# Reshaping a minibinder for a CRISPR-associated protein

The starting design is a 79-residue minibinder that lays its first strand alongside a strand of its target, a CRISPR-associated protein from Pseudomonadota. Its second strand and a pair of side chains near its C-terminus extend the interface. All structures and changes in binding here are predicted, not measured.

Target: MSIYLVSRHQGAVDWMRHMGHHYDEHLTHLANYEALSAGDVVVGSLPINIVADLADHGVTYWHLSLYIPEQLRGVELSAEQLSKLDAKLEEYVVLRGNSNAL

Starting design: GSWTEYEVIVKPTENDDDNYPRVRLAIDDDTTFFIALSSDGTATAVSDDDDDAADKFEVTEPYERLAGGRVRIKFRIKS

In silico complex, binder last:
């Protein structure tokens, strides 16, 4: 079982360390689902279609909610700044509606 | 386009401006929907971008409360 942080944002990496959230490896993108095993965990801010794919592969997903105001977009933010902007982890389970019926 | 159906199970961790629970969903790299959860069982999609989100995202039935403070929300997204 491995825990992957998937994010292109250094602030997300810094925030995970700041909050003491453990992960084994940081990836800037999720290129190959076959490298993941059932029981692995992904933490990230991924589109819902990717999250549904992770569920199909038996991978647990924790959504990293980053709330960045428009005037701060493109600005590199510290972990402390992200905490003040209410960054959170939420466990999601996402399933496609038709995958179980067909 | 066509609609794809999803369901999400999640424990809400934030509230909207009226103190109702809400959930964030990322549809793609640039689009996030917020789903406000009313006490009467209604789930309502709201977006920072009022026009485009409403045309391609729809909550399809009342949300269901689950054990441990989790909710199940059923919705569809138009590609």
């Amino acid at each position: 079982m491995s825990i992957y942080l998937v994010s292109r944002h250094q602030g997300a990496v810094d925030w995970m360390r700041h909050m003491g959230h453990h992960y084994d490896e940081h990836l800037t993108h999720l290129a190959n689902y076959e490298a993941l095993s059932a029981g692995d965990v992904v933490v990230g801010s991924l589109p819902i279609n990717i999250v549904a794919d992770l569920a199909d592969h038996g991978v647990t997903y924790w959504h990293l909610s980053l709330y960045i105001p428009e005037q701060l977009r493109g600005v590199e933010l510290s972990a402390e700044q992200l905490s003040k902007l209410d960054a959170k982890l939420e466990e999601y389970v996402v399933l496609r509606g038709n995958s179980n019926a067909l | 386009g066509s609609w794809t159906e999803y369901e999400v199970i999640v424990k809400p961790t934030e509230n909207d401006d009226d103190n109702y629970p809400r959930v964030r969903l990322a549809i793609d790299d640039d689009t996030t929907f917020f789903i406000a959860l009313s006490s009467d069982g209604t789930a309502t999609a709201v977006s920072d971008d009022d026009d485009d989100a409403a045309d391609k995202f729809e909550v399809t039935e009342p949300y269901e409360r689950l054990a441990g403070g989790r909710v199940r929300i059923k919705f569809r997204i138009k590609s």

The binder's E5, E7 and I9 pair through their backbones with the target's G97, L95 and V93. Its V8, V10 and L25 rest on target Y92, while its Y6, F75 and I77 gather around target I48. Each round alters the parent sequence, meaning the best design so far.

## 1. Y6L

Y6, on the binder's first strand, lies against the target's I48, A52 and R96. After Y6L, does the binder hold on more or less avidly?

Far less avidly, the prediction says, and no reliable pose emerges. Leucine is hydrophobic but probably too short to span the surface the ring covers. The replacement is dropped.

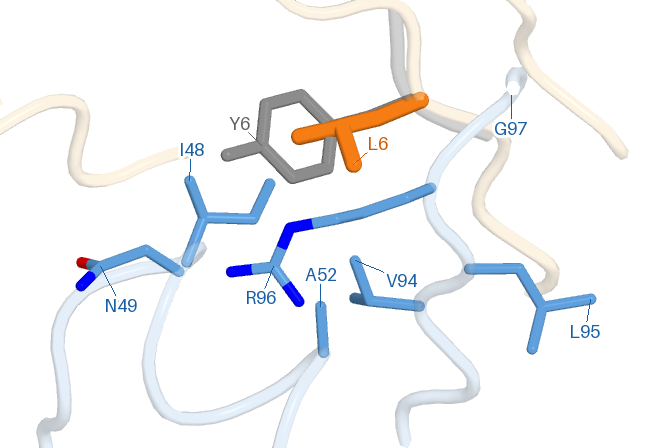
Y6L laid onto the earlier pose near target I48, A52 and R96, with the old side chain gray, the new one orange and target residues blue. Only one of the repeated predictions is pictured each time, with dashes for its possible hydrogen bonds; the text goes by what most predictions agree on, which may be fewer bonds.

## 2. V8T

On the same strand, V8 nestles against target Y92 and V94. Can I order V8T without worrying about losing binding?

No, predicted binding falls sharply, leaving no dependable pose. Threonine has nearly valine's shape, so the likely problem is a hydroxyl in a greasy spot. Valine stays.

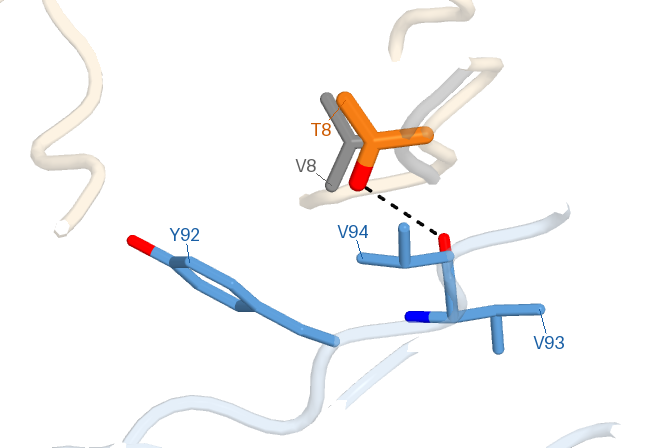
V8T beside target Y92, V93 and V94.

## 3. V23I

V23, on the binder's second strand, only grazes target Y92. Is binding tighter, looser or the same with V23I?

Tighter, as modelled. Isoleucine settles against Y92, its extra carbon probably filling a gap, and binder R24 gains a backbone hydrogen bond to target H63. V23I joins the parent sequence.

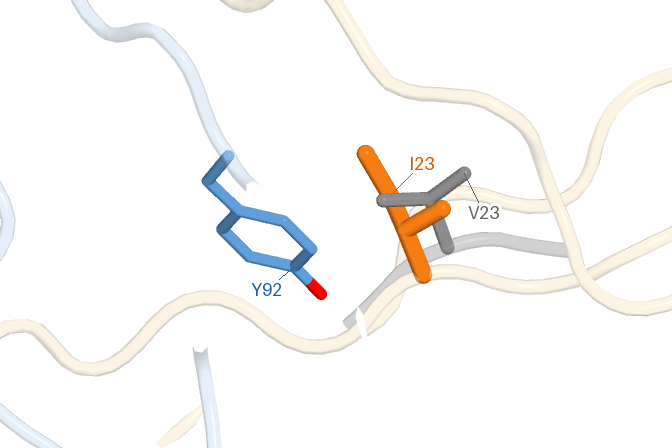
V23I next to target Y92.

## 4. E7Q

E7 pairs with the backbone of target L95 and leans on that residue. How does E7Q alter the interaction?

The predicted interaction strengthens. Glutamine keeps those contacts and hydrogen-bonds to the backbone of target S99, plausibly because its amide can donate where glutamate cannot. Binder R72 and K74 also engage target N100 and N98, respectively. E7Q is carried forward.

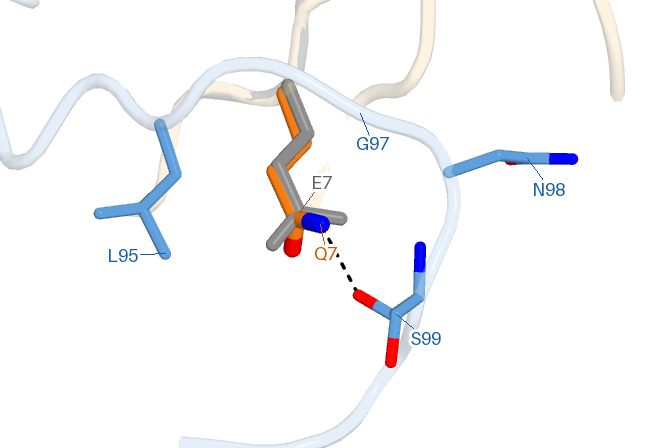
E7Q near target L95, N98 and S99.

## 5. E5D

Early in the first strand, E5 sits against target G97 and bonds to its backbone. Does E5D make the binder more or less avid?

Apparently neither; computed binding is about the same. Aspartate keeps the G97 contacts, suggesting that length matters little here, though binder K74 loses its bond to target N98. The parent sequence stands.

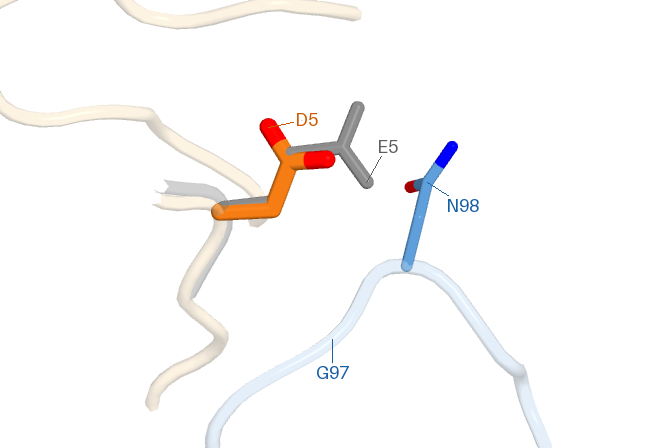
E5D beside target G97 and N98.

## 6. Y6L, D28L and R72H

Y6 now covers target I48, N49, A52 and R96. Second-strand D28 brushes target P47, and seventh-strand R72 rests on target N100. Can I safely order Y6L, D28L and R72H together?

No, binding is expected to drop steeply, with no trustworthy pose. Y6L did as much alone, so the other replacements cannot be judged. None is kept.

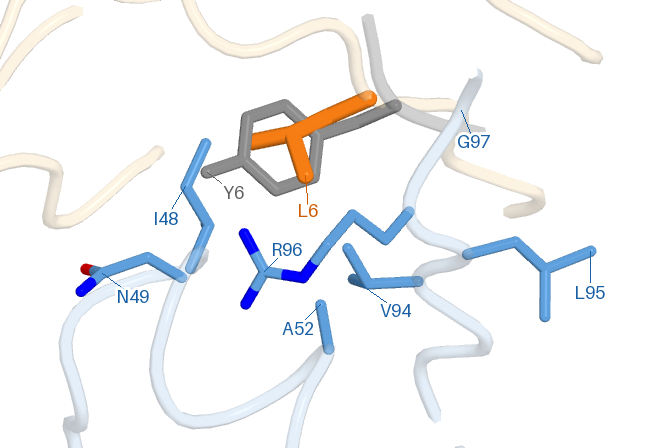
Y6L near target I48, N49, A52 and R96.

## 7. D29Y

The binder's loop residue D29 just reaches target R8. What is the verdict on D29Y: tighter, looser or the same?

About the same, by prediction. Tyrosine spreads over target R8, L46 and P47, and contacts appear elsewhere, while binder K74 lets go of its bond to target N98. The added contacts bring no clear gain, and D29 remains.

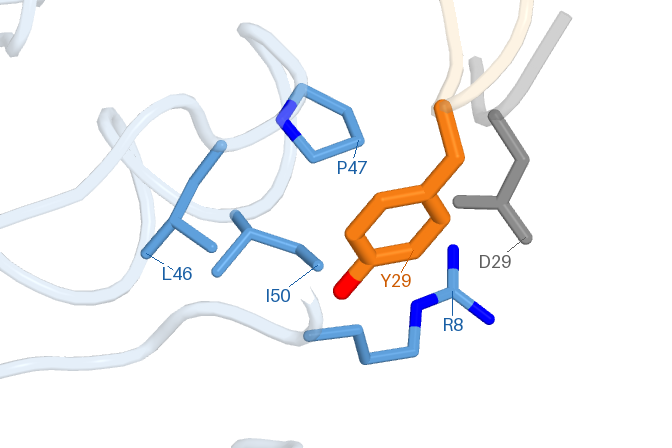
D29Y with target R8, L46 and P47.

## 8. P12V, I23Y and F75H

Loop residue P12 skims target E90, I23 presses on target Y92, and seventh-strand F75 meets target I48. What do P12V, I23Y and F75H do to the interaction?

They weaken it in the model. V12 makes no lasting contact, Y23 reaches both E90 and Y92, and H75 stays on I48. Binder Q7, T13 and R72 lose contacts. Crowding at 23 or polarity at 75 could be responsible, but the effects cannot be separated. All are discarded.

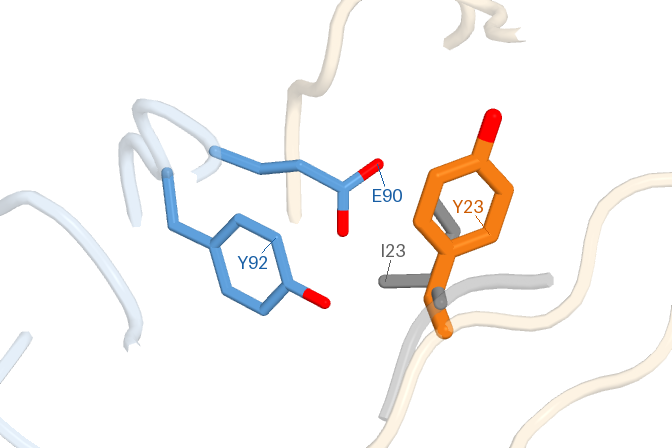
I23Y against target E90 and Y92.

## 9. F34Y

F34, on the binder's third strand, has no consistent contact with the target. Is the binder more or less avid after F34Y?

Neither, judging by the prediction. Tyrosine reaches target Y67, but this contact may be too peripheral to matter. The parent sequence keeps F34.

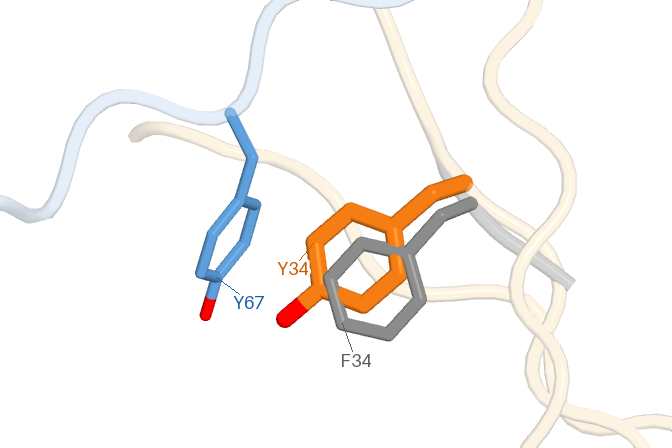
F34Y near target Y67.

## 10. Y6D, I27E and R72N

Y6 lies across target I48, N49, A52 and R96, second-strand I27 grazes target P47 and N49, and R72 touches target N100. Can I order Y6D, I27E and R72N without risking binding?

No, the modelled loss is large, and no convincing pose remains. Losing the ring at 6 again is a likely cause, though the other replacements may contribute. The set is dropped.

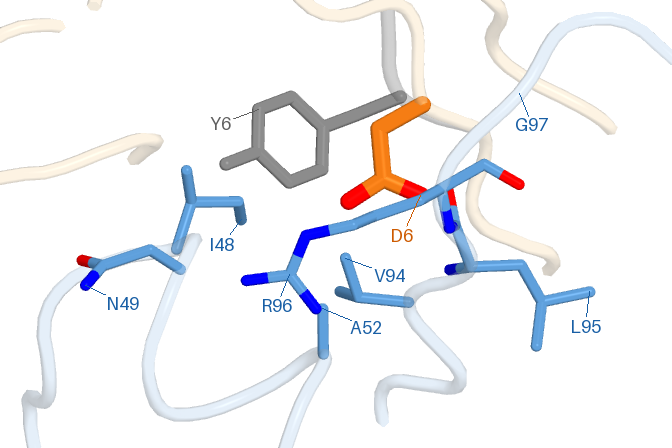
Y6D laid onto the earlier pose near target I48, A52 and R96.

## 11. I9E, N15D and F75M

I9 pairs with target V93 and leans on target L102. Loop residue N15 brushes target D86, and F75 rests on target I48. Do I9E, N15D and F75M leave binding tighter, looser or the same?

Looser, as computed. E9 keeps the backbone pairing but leaves L102, D15 has no stable contact, and M75 only skims I48. Binder Q7 and V8 also lose contacts. Thinner hydrophobic packing may explain it, though no single replacement can be blamed. None is retained.

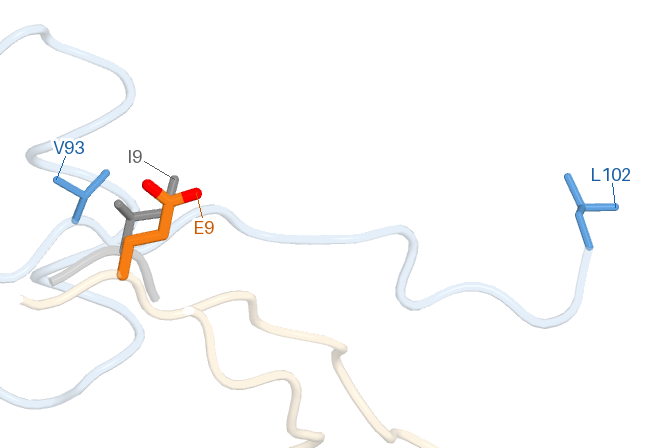
I9E beside target V93 and L102.

## 12. R22I

Second-strand R22 lightly touches target K88 and E90. How does R22I change the interaction?

It leaves the predicted interaction essentially unaltered. Isoleucine only brushes K88, and binder R72 slips off target N100. Neither side chain at 22 seems to contribute much, and arginine stays.

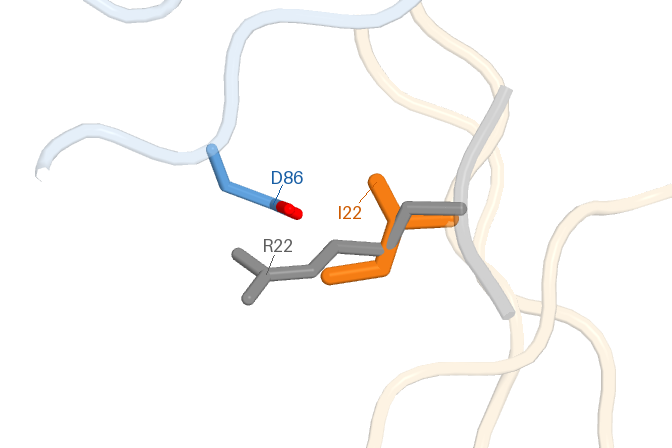
R22I with target D86.

## 13. R24D, A26L and T32R

R24 bonds through its backbone to target H63 and Y92 and rests on target S65. A26 pairs with the backbone of target I48, while third-strand T32 has no regular contact. After R24D, A26L and T32R, is the binder more or less avid?

More avid, the model suggests. D24 keeps the old contacts and adds a hydrogen bond to H63. L26 keeps its pairing and fills in against target S45 and L46, while R32 grazes target L66. The new bond and packing are plausible causes, but no replacement is isolated. All three enter the parent sequence.

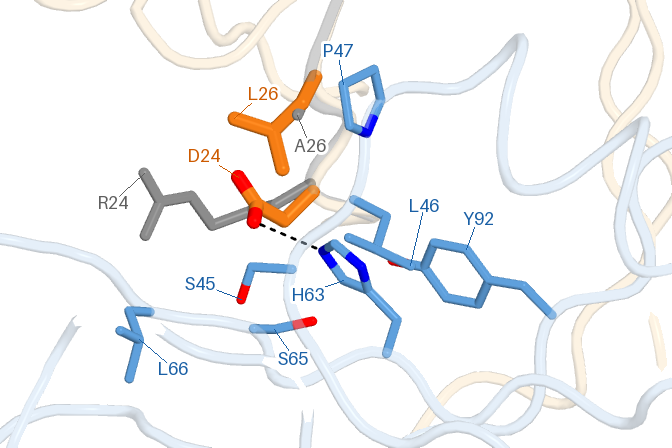
R24D and A26L among target S45, L46, H63, S65 and Y92.

## 14. F34Y

In this parent sequence, F34 still makes no sustained target contact. Can I order F34Y here without losing binding?

Yes, binding is expected to hold steady. Tyrosine meets target Y67 and hydrogen-bonds to the backbone of target I68, but binder V10, T13 and R22 lose contacts around target K88 and E90. The changes may cancel, and F34 stays.

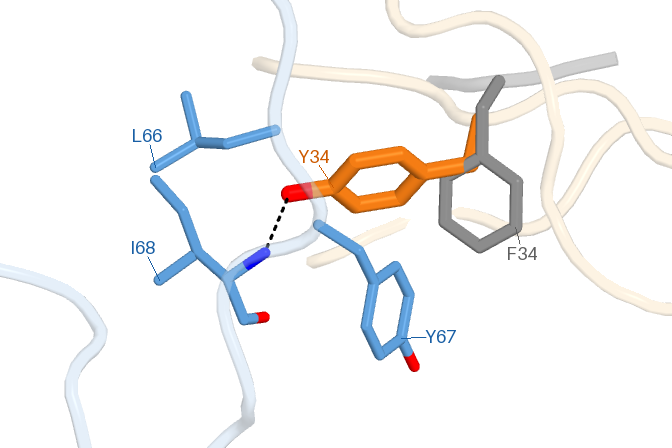
F34Y near target Y67 and I68.

## 15. E5D

E5 still pairs with and rests on target G97. On this background, is E5D tighter, looser or the same?

Much the same, in the prediction. The G97 contacts persist, while binder R32 gains target Y67 and binder R72 loses its bond to target N100. Either acid seems to support the backbone pairing, and E5 is retained.

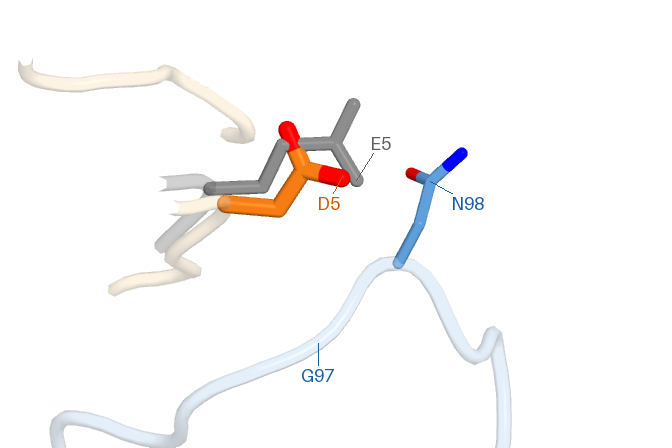
E5D next to target G97 and N98.

## 16. D29Y, D50P and K74N

D29 skims target R8 and P47, loop residue D50 has no steady partner, and K74 hydrogen-bonds to target N98 and N100. How do D29Y, D50P and K74N affect the interaction?

Computed binding hardly moves. Y29 lies on target L46, P47 and I50, while P50 and N74 make no lasting contact, and binder Q7, I9 and V10 each lose some hold. The new packing may offset those losses. The parent sequence is unchanged.

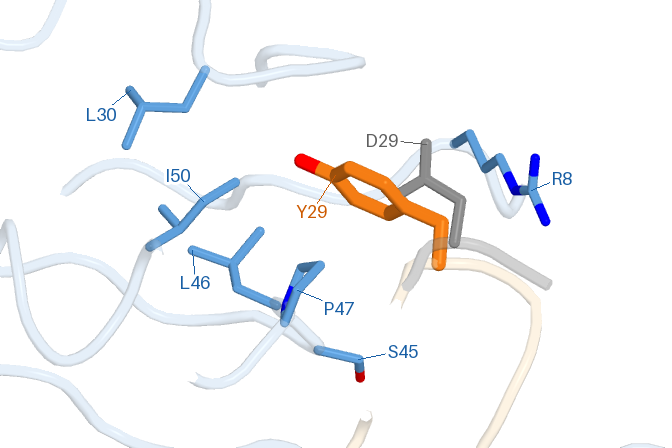
D29Y beside target L46, P47 and I50.

## What this target wants

The best design comes from round 13. It carries E7Q, V23I, R24D, A26L and T32R, and is predicted to bind far better than the start, in a confidently modelled pose.

Final design: GSWTEYQVIVKPTENDDDNYPRIDLLIDDDTRFFIALSSDGTATAVSDDDDDAADKFEVTEPYERLAGGRVRIKFRIKS

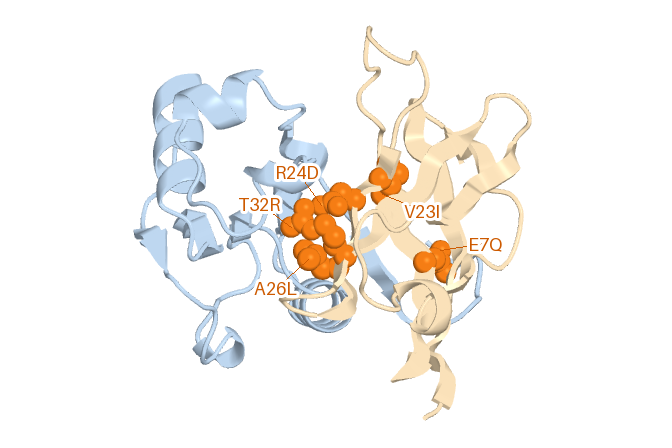
The final complex, with the target pale blue, the binder pale orange and the side chains that differ from the start as orange spheres.

The predictions favor a binder strand paired along target V93 to G97, with tyrosine at binder position 6 covering target I48 and A52, and valine at 8 against target Y92 and V94. They prefer isoleucine to valine at 23, and glutamine to glutamate at 7, within reach of target S99. Aspartate at 24 and leucine at 26 suit target H63 and L46, though their support comes only as a set with R32.

Avoid shrinking Y6 or making position 8 polar. With less certainty, keep I9 and F75, since the combinations replacing them fared worse. Binder positions 5, 22, 29 and 34 tolerate the replacements tried, but extra contacts from 29 and 34 bring no clear predicted gain.